The target was the methicillin resistance regulatory protein MecI from Eubacteriales.

Target sequence: MDYHINESEYRLMDILWDVQPINSMELVGLCREQLGWKKSTTYTVLRNLGEKQILRNENAVVQALVSRGEIQRQESRDFLKKKFRGSLPAFIAAFLQEEKLTKKEAEELQELINQASEGGGNDSVF

Starting minibinder sequence: DPLLEGSPSLMAAYEAARDQGFSPREAKLFVLAFILFNNGLEELASGLIERFRRIFKERGKEKVFRRLFSRN

Co-folded model of the target and the binder:
């Protein structure tokens, strides 16, 4: 299943994954303390995430239906697919092209690419 | 970074590295390691991932690292 969540929804989930299951009013308190959110904002985000089936809020108990790892993996895969057609070399070239590589960073990246091509894993200083 | 917009977990990984004092370039390397990990390609960057783990651990932030590099 493809999940699309925005920044606000992710920030709520990032709190929820650490504390679930949790009472909804307690979660409102955490979102106020950590994100500065009003109660109404938290309930709006909770409702939106519930409609997307990313969490459930039943009998005032909130619990995630989608894990942190599932979201992270989907976003990483979607990023490569949408931006670079799943091509890792193209991603590396474009992602780093906007910034100058130091000589050291370029050598480290080249070493990682070479290790992948030859199937050998050697010690890397960094 | 414009390339990371629309991907909250990638932005979170970038920000976590920046919060540890990594340069923008180092933070991009951290995000690359994160993407490789999440695509099942972590062996390509295992040394890089382990070095980042040690840095986070030394700074008392291993819990933050584990949130990002968790198999669960």
């Amino acid at each position: 299943m493809d999940y699309h969540i925005n920044e606000s929804e992710y920030r709520l989930m990032d709190i929820l994954w650490d504390v679930q299951p949790i009472n909804s009013m307690e979660l409102v308190g955490l979102c106020r303390e950590q994100l500065g959110w009003k109660k109404s904002t938290t309930y709006t985000v909770l409702r939106n995430l519930g409609e997307k089936q990313i969490l459930r809020n039943e009998n005032a108990v909130v619990q995630a239906l989608v894990s942190r790892g599932e979201i992270q993996r989907q976003e990483s895969r979607d990023f490569l697919k949408k931006k670079f057609r799943g091509s890792l070399p193209a991603f590396i070239a474009a992602f780093l092209q906007e910034e100058k590589l130091t000589k050291k960073e370029a050598e480290e990246l080249q070493e990682l690419i070479n290790q992948a091509s030859e199937g050998g894993g050697n010690d890397s200083v960094f | 970074d414009p390339l990371l917009e629309g991907s909250p977990s990638l932005m979170a990984a970038y920000e976590a590295a920046r919060d540890q004092g990594f340069s923008p370039r180092e933070a991009k390397l951290f995000v690359l390691a994160f993407i490789l990990f999440n695509n099942g390609l972590e062996e390509l960057a295992s040394g890089l991932i382990e070095r980042f783990r040690r840095i986070f651990k030394e700074r008392g932030k291993e819990k933050v690292f584990r949130r990002l590099f968790s198999r669960n």

Every structure and binding effect described here was predicted by computation, not measured.

## Mutant 1: S9I

In the starting design, the first template, binder S9 in helix 1 touched target Y10 and Q72 and hydrogen-bonded to E75 through both backbone and side chain. With S9I in place, the binder was predicted to underperform the template. Isoleucine lay against target Y10, I71, Q72 and E75 but made neither hydrogen bond, a loss the added packing probably could not repay.

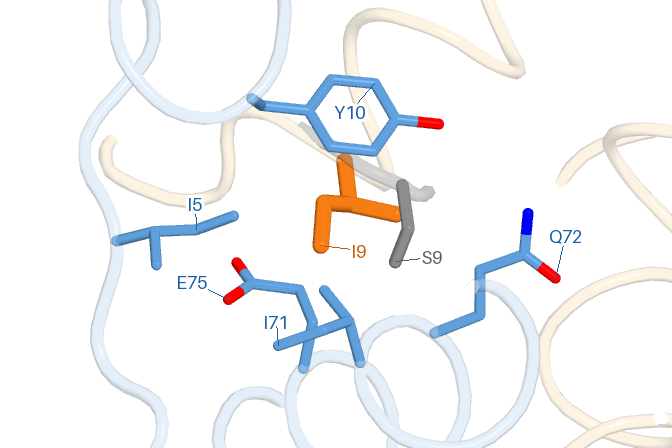
Binder S9I, old side chain gray and new orange, with target I5, Y10, I71, Q72 and E75 in blue. The close-ups each come from a single predicted structure, whose polar contacts are dashed; some don't hold up in repeat predictions, and the text doesn't count them.

## Mutant 2: I35S

Binder I35, in helix 2, rested on target F79, L80 and F91. I35S on the binder: predicted binding down versus the template. Serine kept target F79 and L80 but lost F91. A small hydroxyl group was probably a poor partner for this hydrophobic patch.

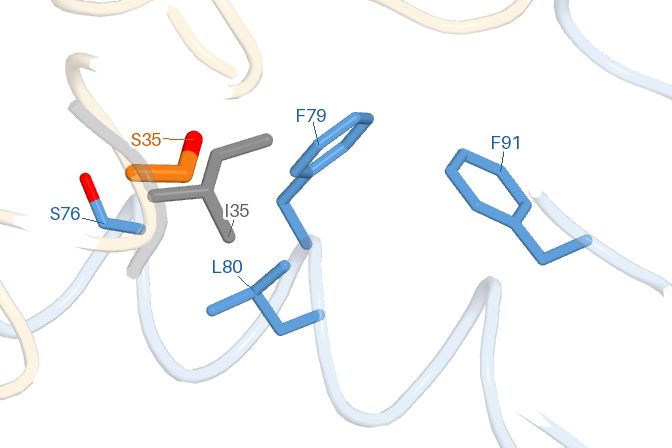
Binder I35S with target S76, F79, L80 and F91.

## Mutant 3: S9I+R67A

Binder S9 hydrogen-bonded to target E75. Binder R67, in helix 4, formed a salt bridge with target D18 but sat near the like-charged R68. Predicted effect on affinity, S9I+R67A: detrimental. Alanine shed both charge interactions and kept a backbone hydrogen bond to target Q72. The bonds to E75 vanished again, so S9I alone could have explained the decline.

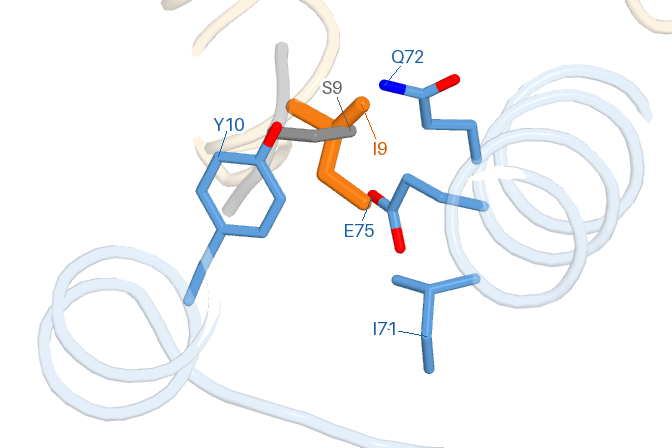
Binder S9I with target Y10, I71, Q72 and E75.

## Mutant 4: R51Y+R67Y

Binder R51, in helix 3, had no lasting target contact, while R67 paired with target D18. Entry for R51Y+R67Y, binder against the target: a predicted regression from the template. Binder Y51 stayed unengaged, and Y67 touched target D18 and R68 without the salt bridge or the backbone bond to Q72. Those losses were a plausible cause, though neither mutation was tested alone.

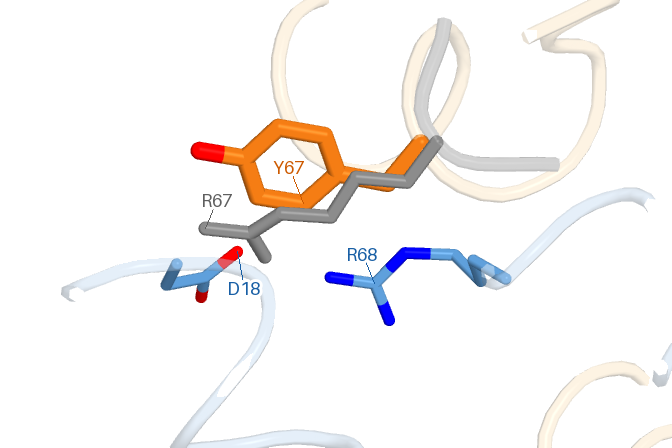
Binder R67Y with target D18 and R68.

## Mutant 5: S9K

Lysine replaced binder S9, which sat among target Y10, Q72 and E75. The model said S9K greatly weakened the interface with the target. The mutant could not be placed reliably, leaving its contacts unknown. Lysine may have been too long for the site, despite a charge complementary to target E75.

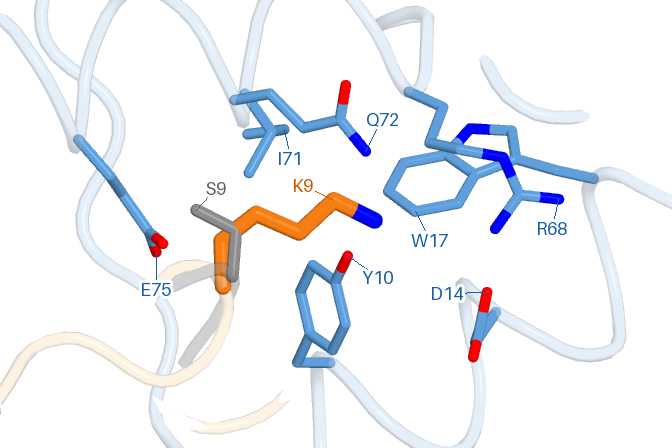
Binder S9K laid onto the template's pose, with target Y10, D14, W17, R68, I71, Q72 and E75.

## Mutant 6: K28R+R67S

Binder K28, in helix 2, touched target F95 and formed a salt bridge with E99, while binder R67 lay by target D18 and R68. When introduced into this binder, K28R+R67S improved predicted binding. Binder R28 kept both partners, and S67 gave up target D18 but retained the backbone bond to Q72. Less repulsion from target R68, or arginine's broader charged group at binder position 28, may have helped; the two were not separated. This mutant became the template.

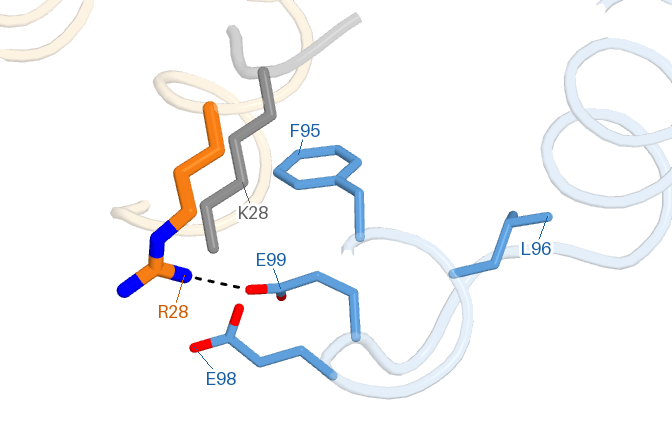
Binder K28R with target F95, L96, E98 and E99.

## Mutant 7: L32M

Binder L32, in helix 2, leaned on target F91 and I92. With L32M in place, the binder outperformed the template in the prediction. The pose shifted, methionine met target F91, A94, F95 and E98, and binder R28 gained a salt bridge to target E98. A longer, flexible side chain probably followed this surface better. L32M was carried forward.

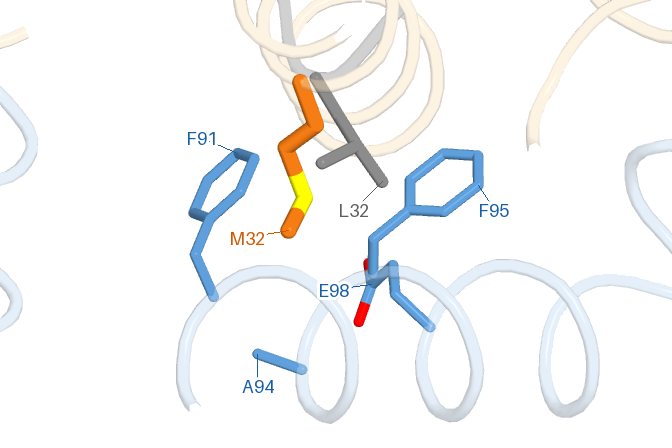
Binder L32M, the old binder laid onto the new pose, with target F91, A94, F95 and E98.

## Mutant 8: I35V

Binder I35 now contacted target S76, F79, L80 and F91. I35V on the binder: computed binding up versus the template. Valine let go of target F79, and the pose shifted again, bringing binder L3 onto target F79 and F95. Trimming the side chain while keeping it hydrophobic, unlike serine, may have let the binder settle better. I35V joined the template.

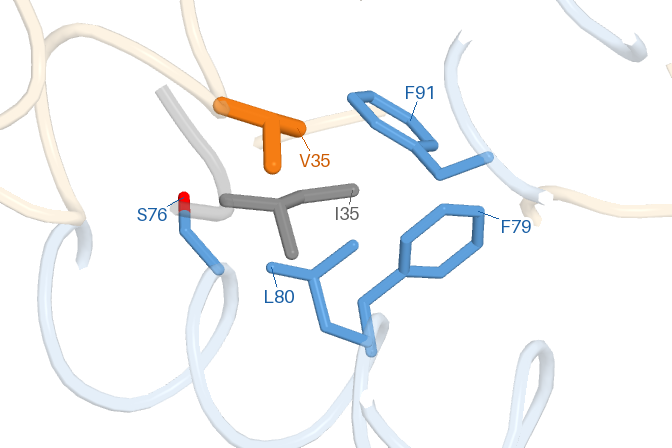
Binder I35V with target S76, F79, L80 and F91.

## Mutant 9: S46R

Binder S46, in helix 3, hydrogen-bonded to target E108 through backbone and side chain. Effect on affinity, S46R: essentially none expected. Arginine only grazed E108, and the contacts did not explain why losing the bonds cost so little. The template kept S46.

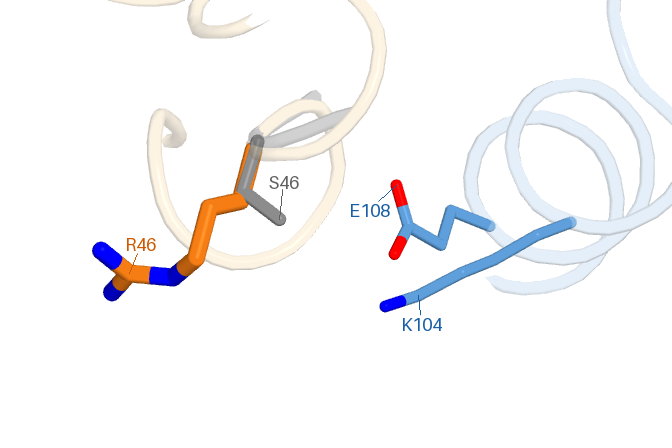
Binder S46R with target K104 and E108.

## Mutant 10: S7K+L44E

Binder S7, in the opening loop, brushed target E75 and F79, and binder L44, in helix 3, lay on target E111 and L112. Entry for S7K+L44E: a large predicted regression from the template. Binder K7 came near the like-charged target K82, while binder E44 touched only target Q115. Lysine repulsion and a carboxylate replacing leucine beside an acidic target helix could both have contributed.

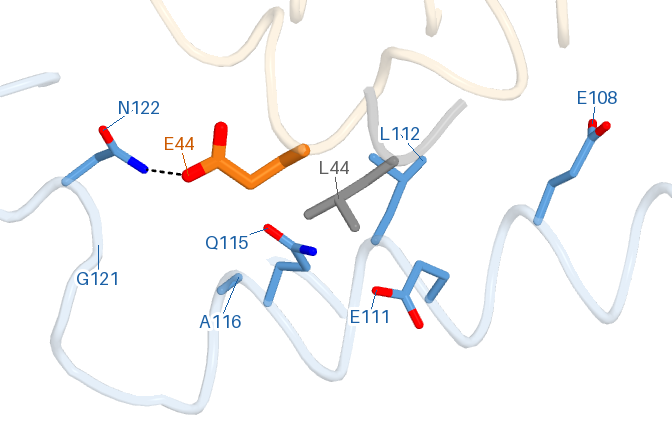
Binder L44E with target E108, E111, L112, Q115 and A116.

## Mutant 11: E26R

Binder E26, in helix 2, made only glancing contact with target E99. According to the model, E26R left the interface about as strong as before. Arginine was equally peripheral, which probably explained why reversing the charge mattered little. The mutation was not kept.

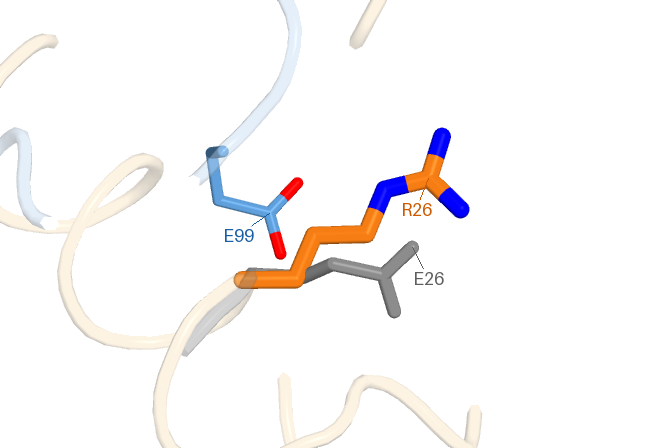
Binder E26R with target E99.

## Mutant 12: M32L+G47P

Binder M32 by now nestled among target F91, I92, F95 and L109, and the backbone of binder G47, in helix 3, hydrogen-bonded to target E108. When introduced together, M32L+G47P severely impaired predicted binding. Leucine held only target F91 and L109, and proline, which has no backbone amide hydrogen, lost the bond to E108. Either loss may have mattered.

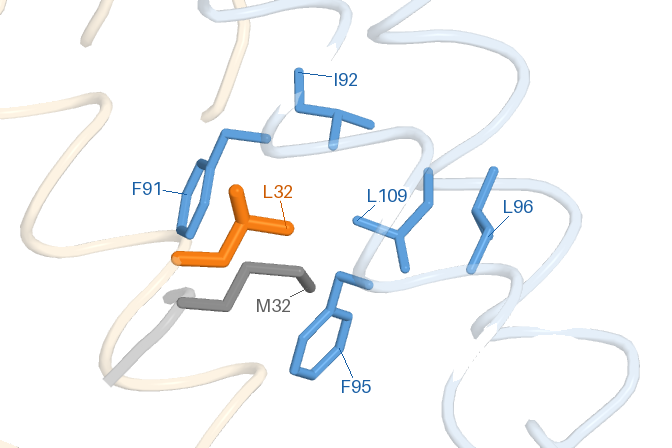
Binder M32L with target F91, I92, F95, L96 and L109.

## Mutant 13: L3R

Binder L3, in the opening loop, touched target F79, K83 and F95. With L3R in place, the modelled binder underperformed the template. Arginine kept only target F95. A positive charge probably suited neither the aromatic surface nor the neighbouring target K83.

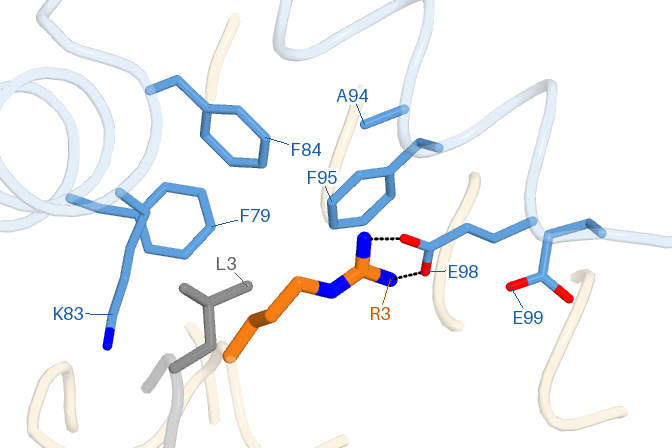
Binder L3R with target F79, K83, F84, A94 and F95.

## Mutant 14: P8R+G47H

Binder P8, in helix 1, sat against target N6, E7, Y10 and E75, while binder G47 bonded to target E108. P8R+G47H on the binder: predicted binding far down versus the template. Arginine gained salt bridges to target E7 and E75 and a hydrogen bond to the I5 backbone. However, binder S9 slipped off target Y10 and Q72, and histidine hardly reached target E108. These disruptions apparently outweighed the new polar contacts, though neither mutation could be blamed alone.

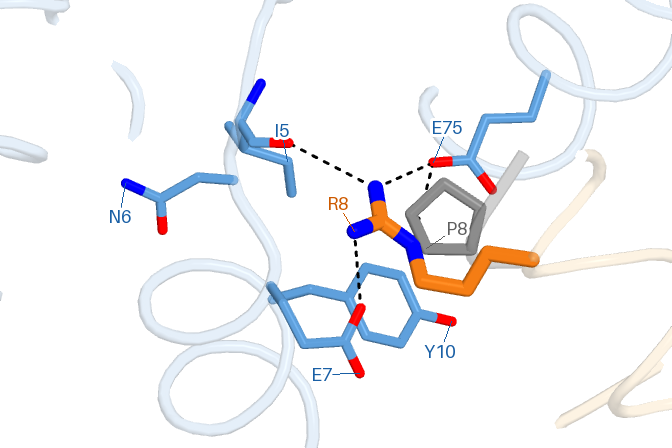
Binder P8R with target I5, N6, E7, Y10 and E75.

## Mutant 15: L3F+M32L

Binder L3 touched target F79, K83 and F95, and binder M32 touched target F91, I92, F95 and L109. Computed effect on affinity, L3F+M32L: strongly detrimental. Phenylalanine exchanged target K83 for F84, while leucine retained only F91. Thinner packing at binder position 32 fitted the earlier preference for methionine, but L3F may have added to the cost.

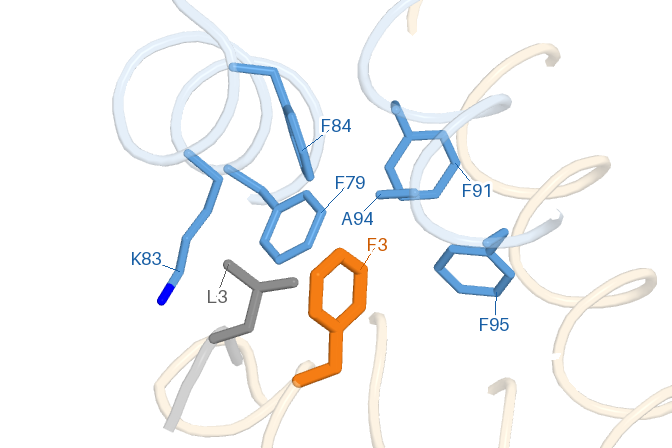
Binder L3F with target F79, K83, F84, F91, A94 and F95.

## Mutant 16: L4F

Binder L4, in the opening loop, spanned target F79 and F95. The model indicated that L4F weakened the interface. Phenylalanine touched only target F79, and binder V31 also lost target F95. The rigid ring probably fitted this cluster less well than leucine.

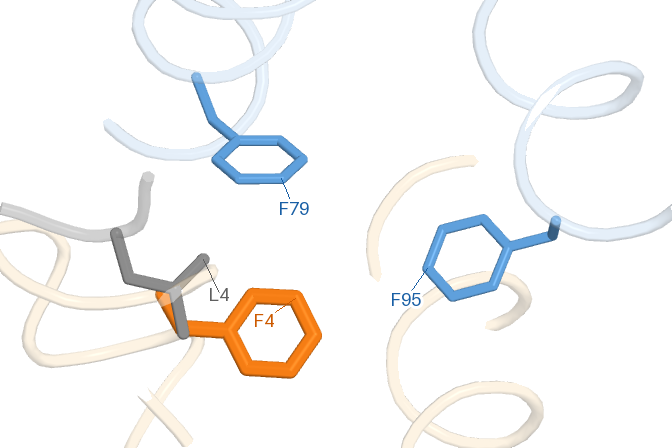
Binder L4F with target F79 and F95.

## Mutant 17: S9Y

Binder S9 still touched target Y10 and Q72 and hydrogen-bonded to E75. Introduced into this binder, S9Y sharply impaired predicted binding. Tyrosine contacted target I5, Y10, I71 and E75 without those bonds, and the pose shifted, taking binder L3 and L4 off target F79. As with isoleucine and lysine, the site appeared unsuited to a larger residue.

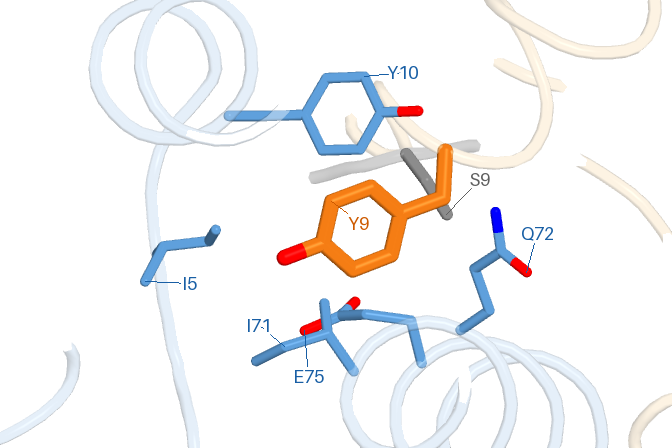
Binder S9Y with target I5, Y10, I71, Q72 and E75.

## Mutant 18: L29Y

Binder L29, in helix 2, rested on target loop residues E99 and L101. With L29Y in place, the binder was expected to underperform the template. Tyrosine met target L96 instead, while binder M32 lost target F95 and binder L41 lost target L88. The larger ring may have unsettled the surrounding packing.

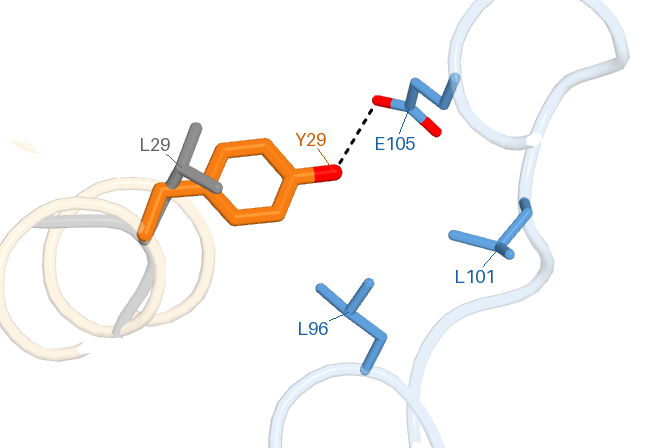
Binder L29Y, the old binder laid onto the new pose, with target L96, L101 and E105.

## Final design

Mutant 8, carrying K28R+L32M+I35V+R67S, was the final template and the best of the series, with predicted binding far better than the start's and a confidently modelled interface.

Final sequence: DPLLEGSPSLMAAYEAARDQGFSPREARLFVMAFVLFNNGLEELASGLIERFRRIFKERGKEKVFRSLFSRN

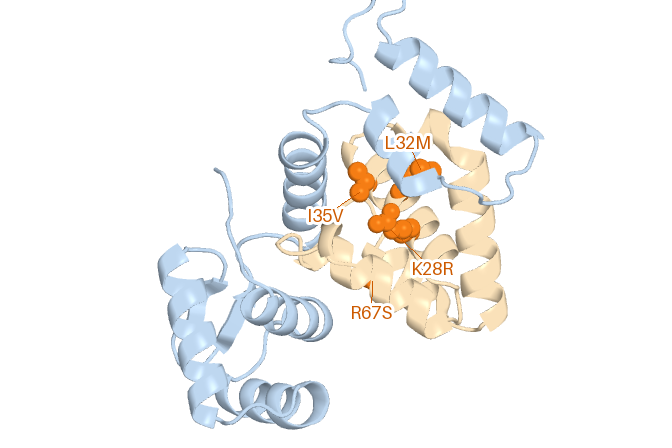
The final complex, with the target pale blue, the binder pale orange and side chains differing from the start as orange spheres.

## What the predictions favored

The predictions favored closely sized, non-aromatic hydrophobic side chains against the target surface around F79, L80, F91 and F95. On the binder, that meant methionine at 32, valine at 35 and leucine at 3 and 4, with L29 on the adjoining target loop. They also favored a small serine at binder position 9, hydrogen-bonded to target E75.

Support for binder P8, R28, L44, G47 and S67 came only from paired mutations and was less certain. Binder positions 26 and 46 accepted arginine without gain.

The changes to avoid on the binder were larger residues at 9, aromatic rings at 4 or 29, and polar or charged groups in place of hydrophobic contacts at 3, 35 and possibly 44.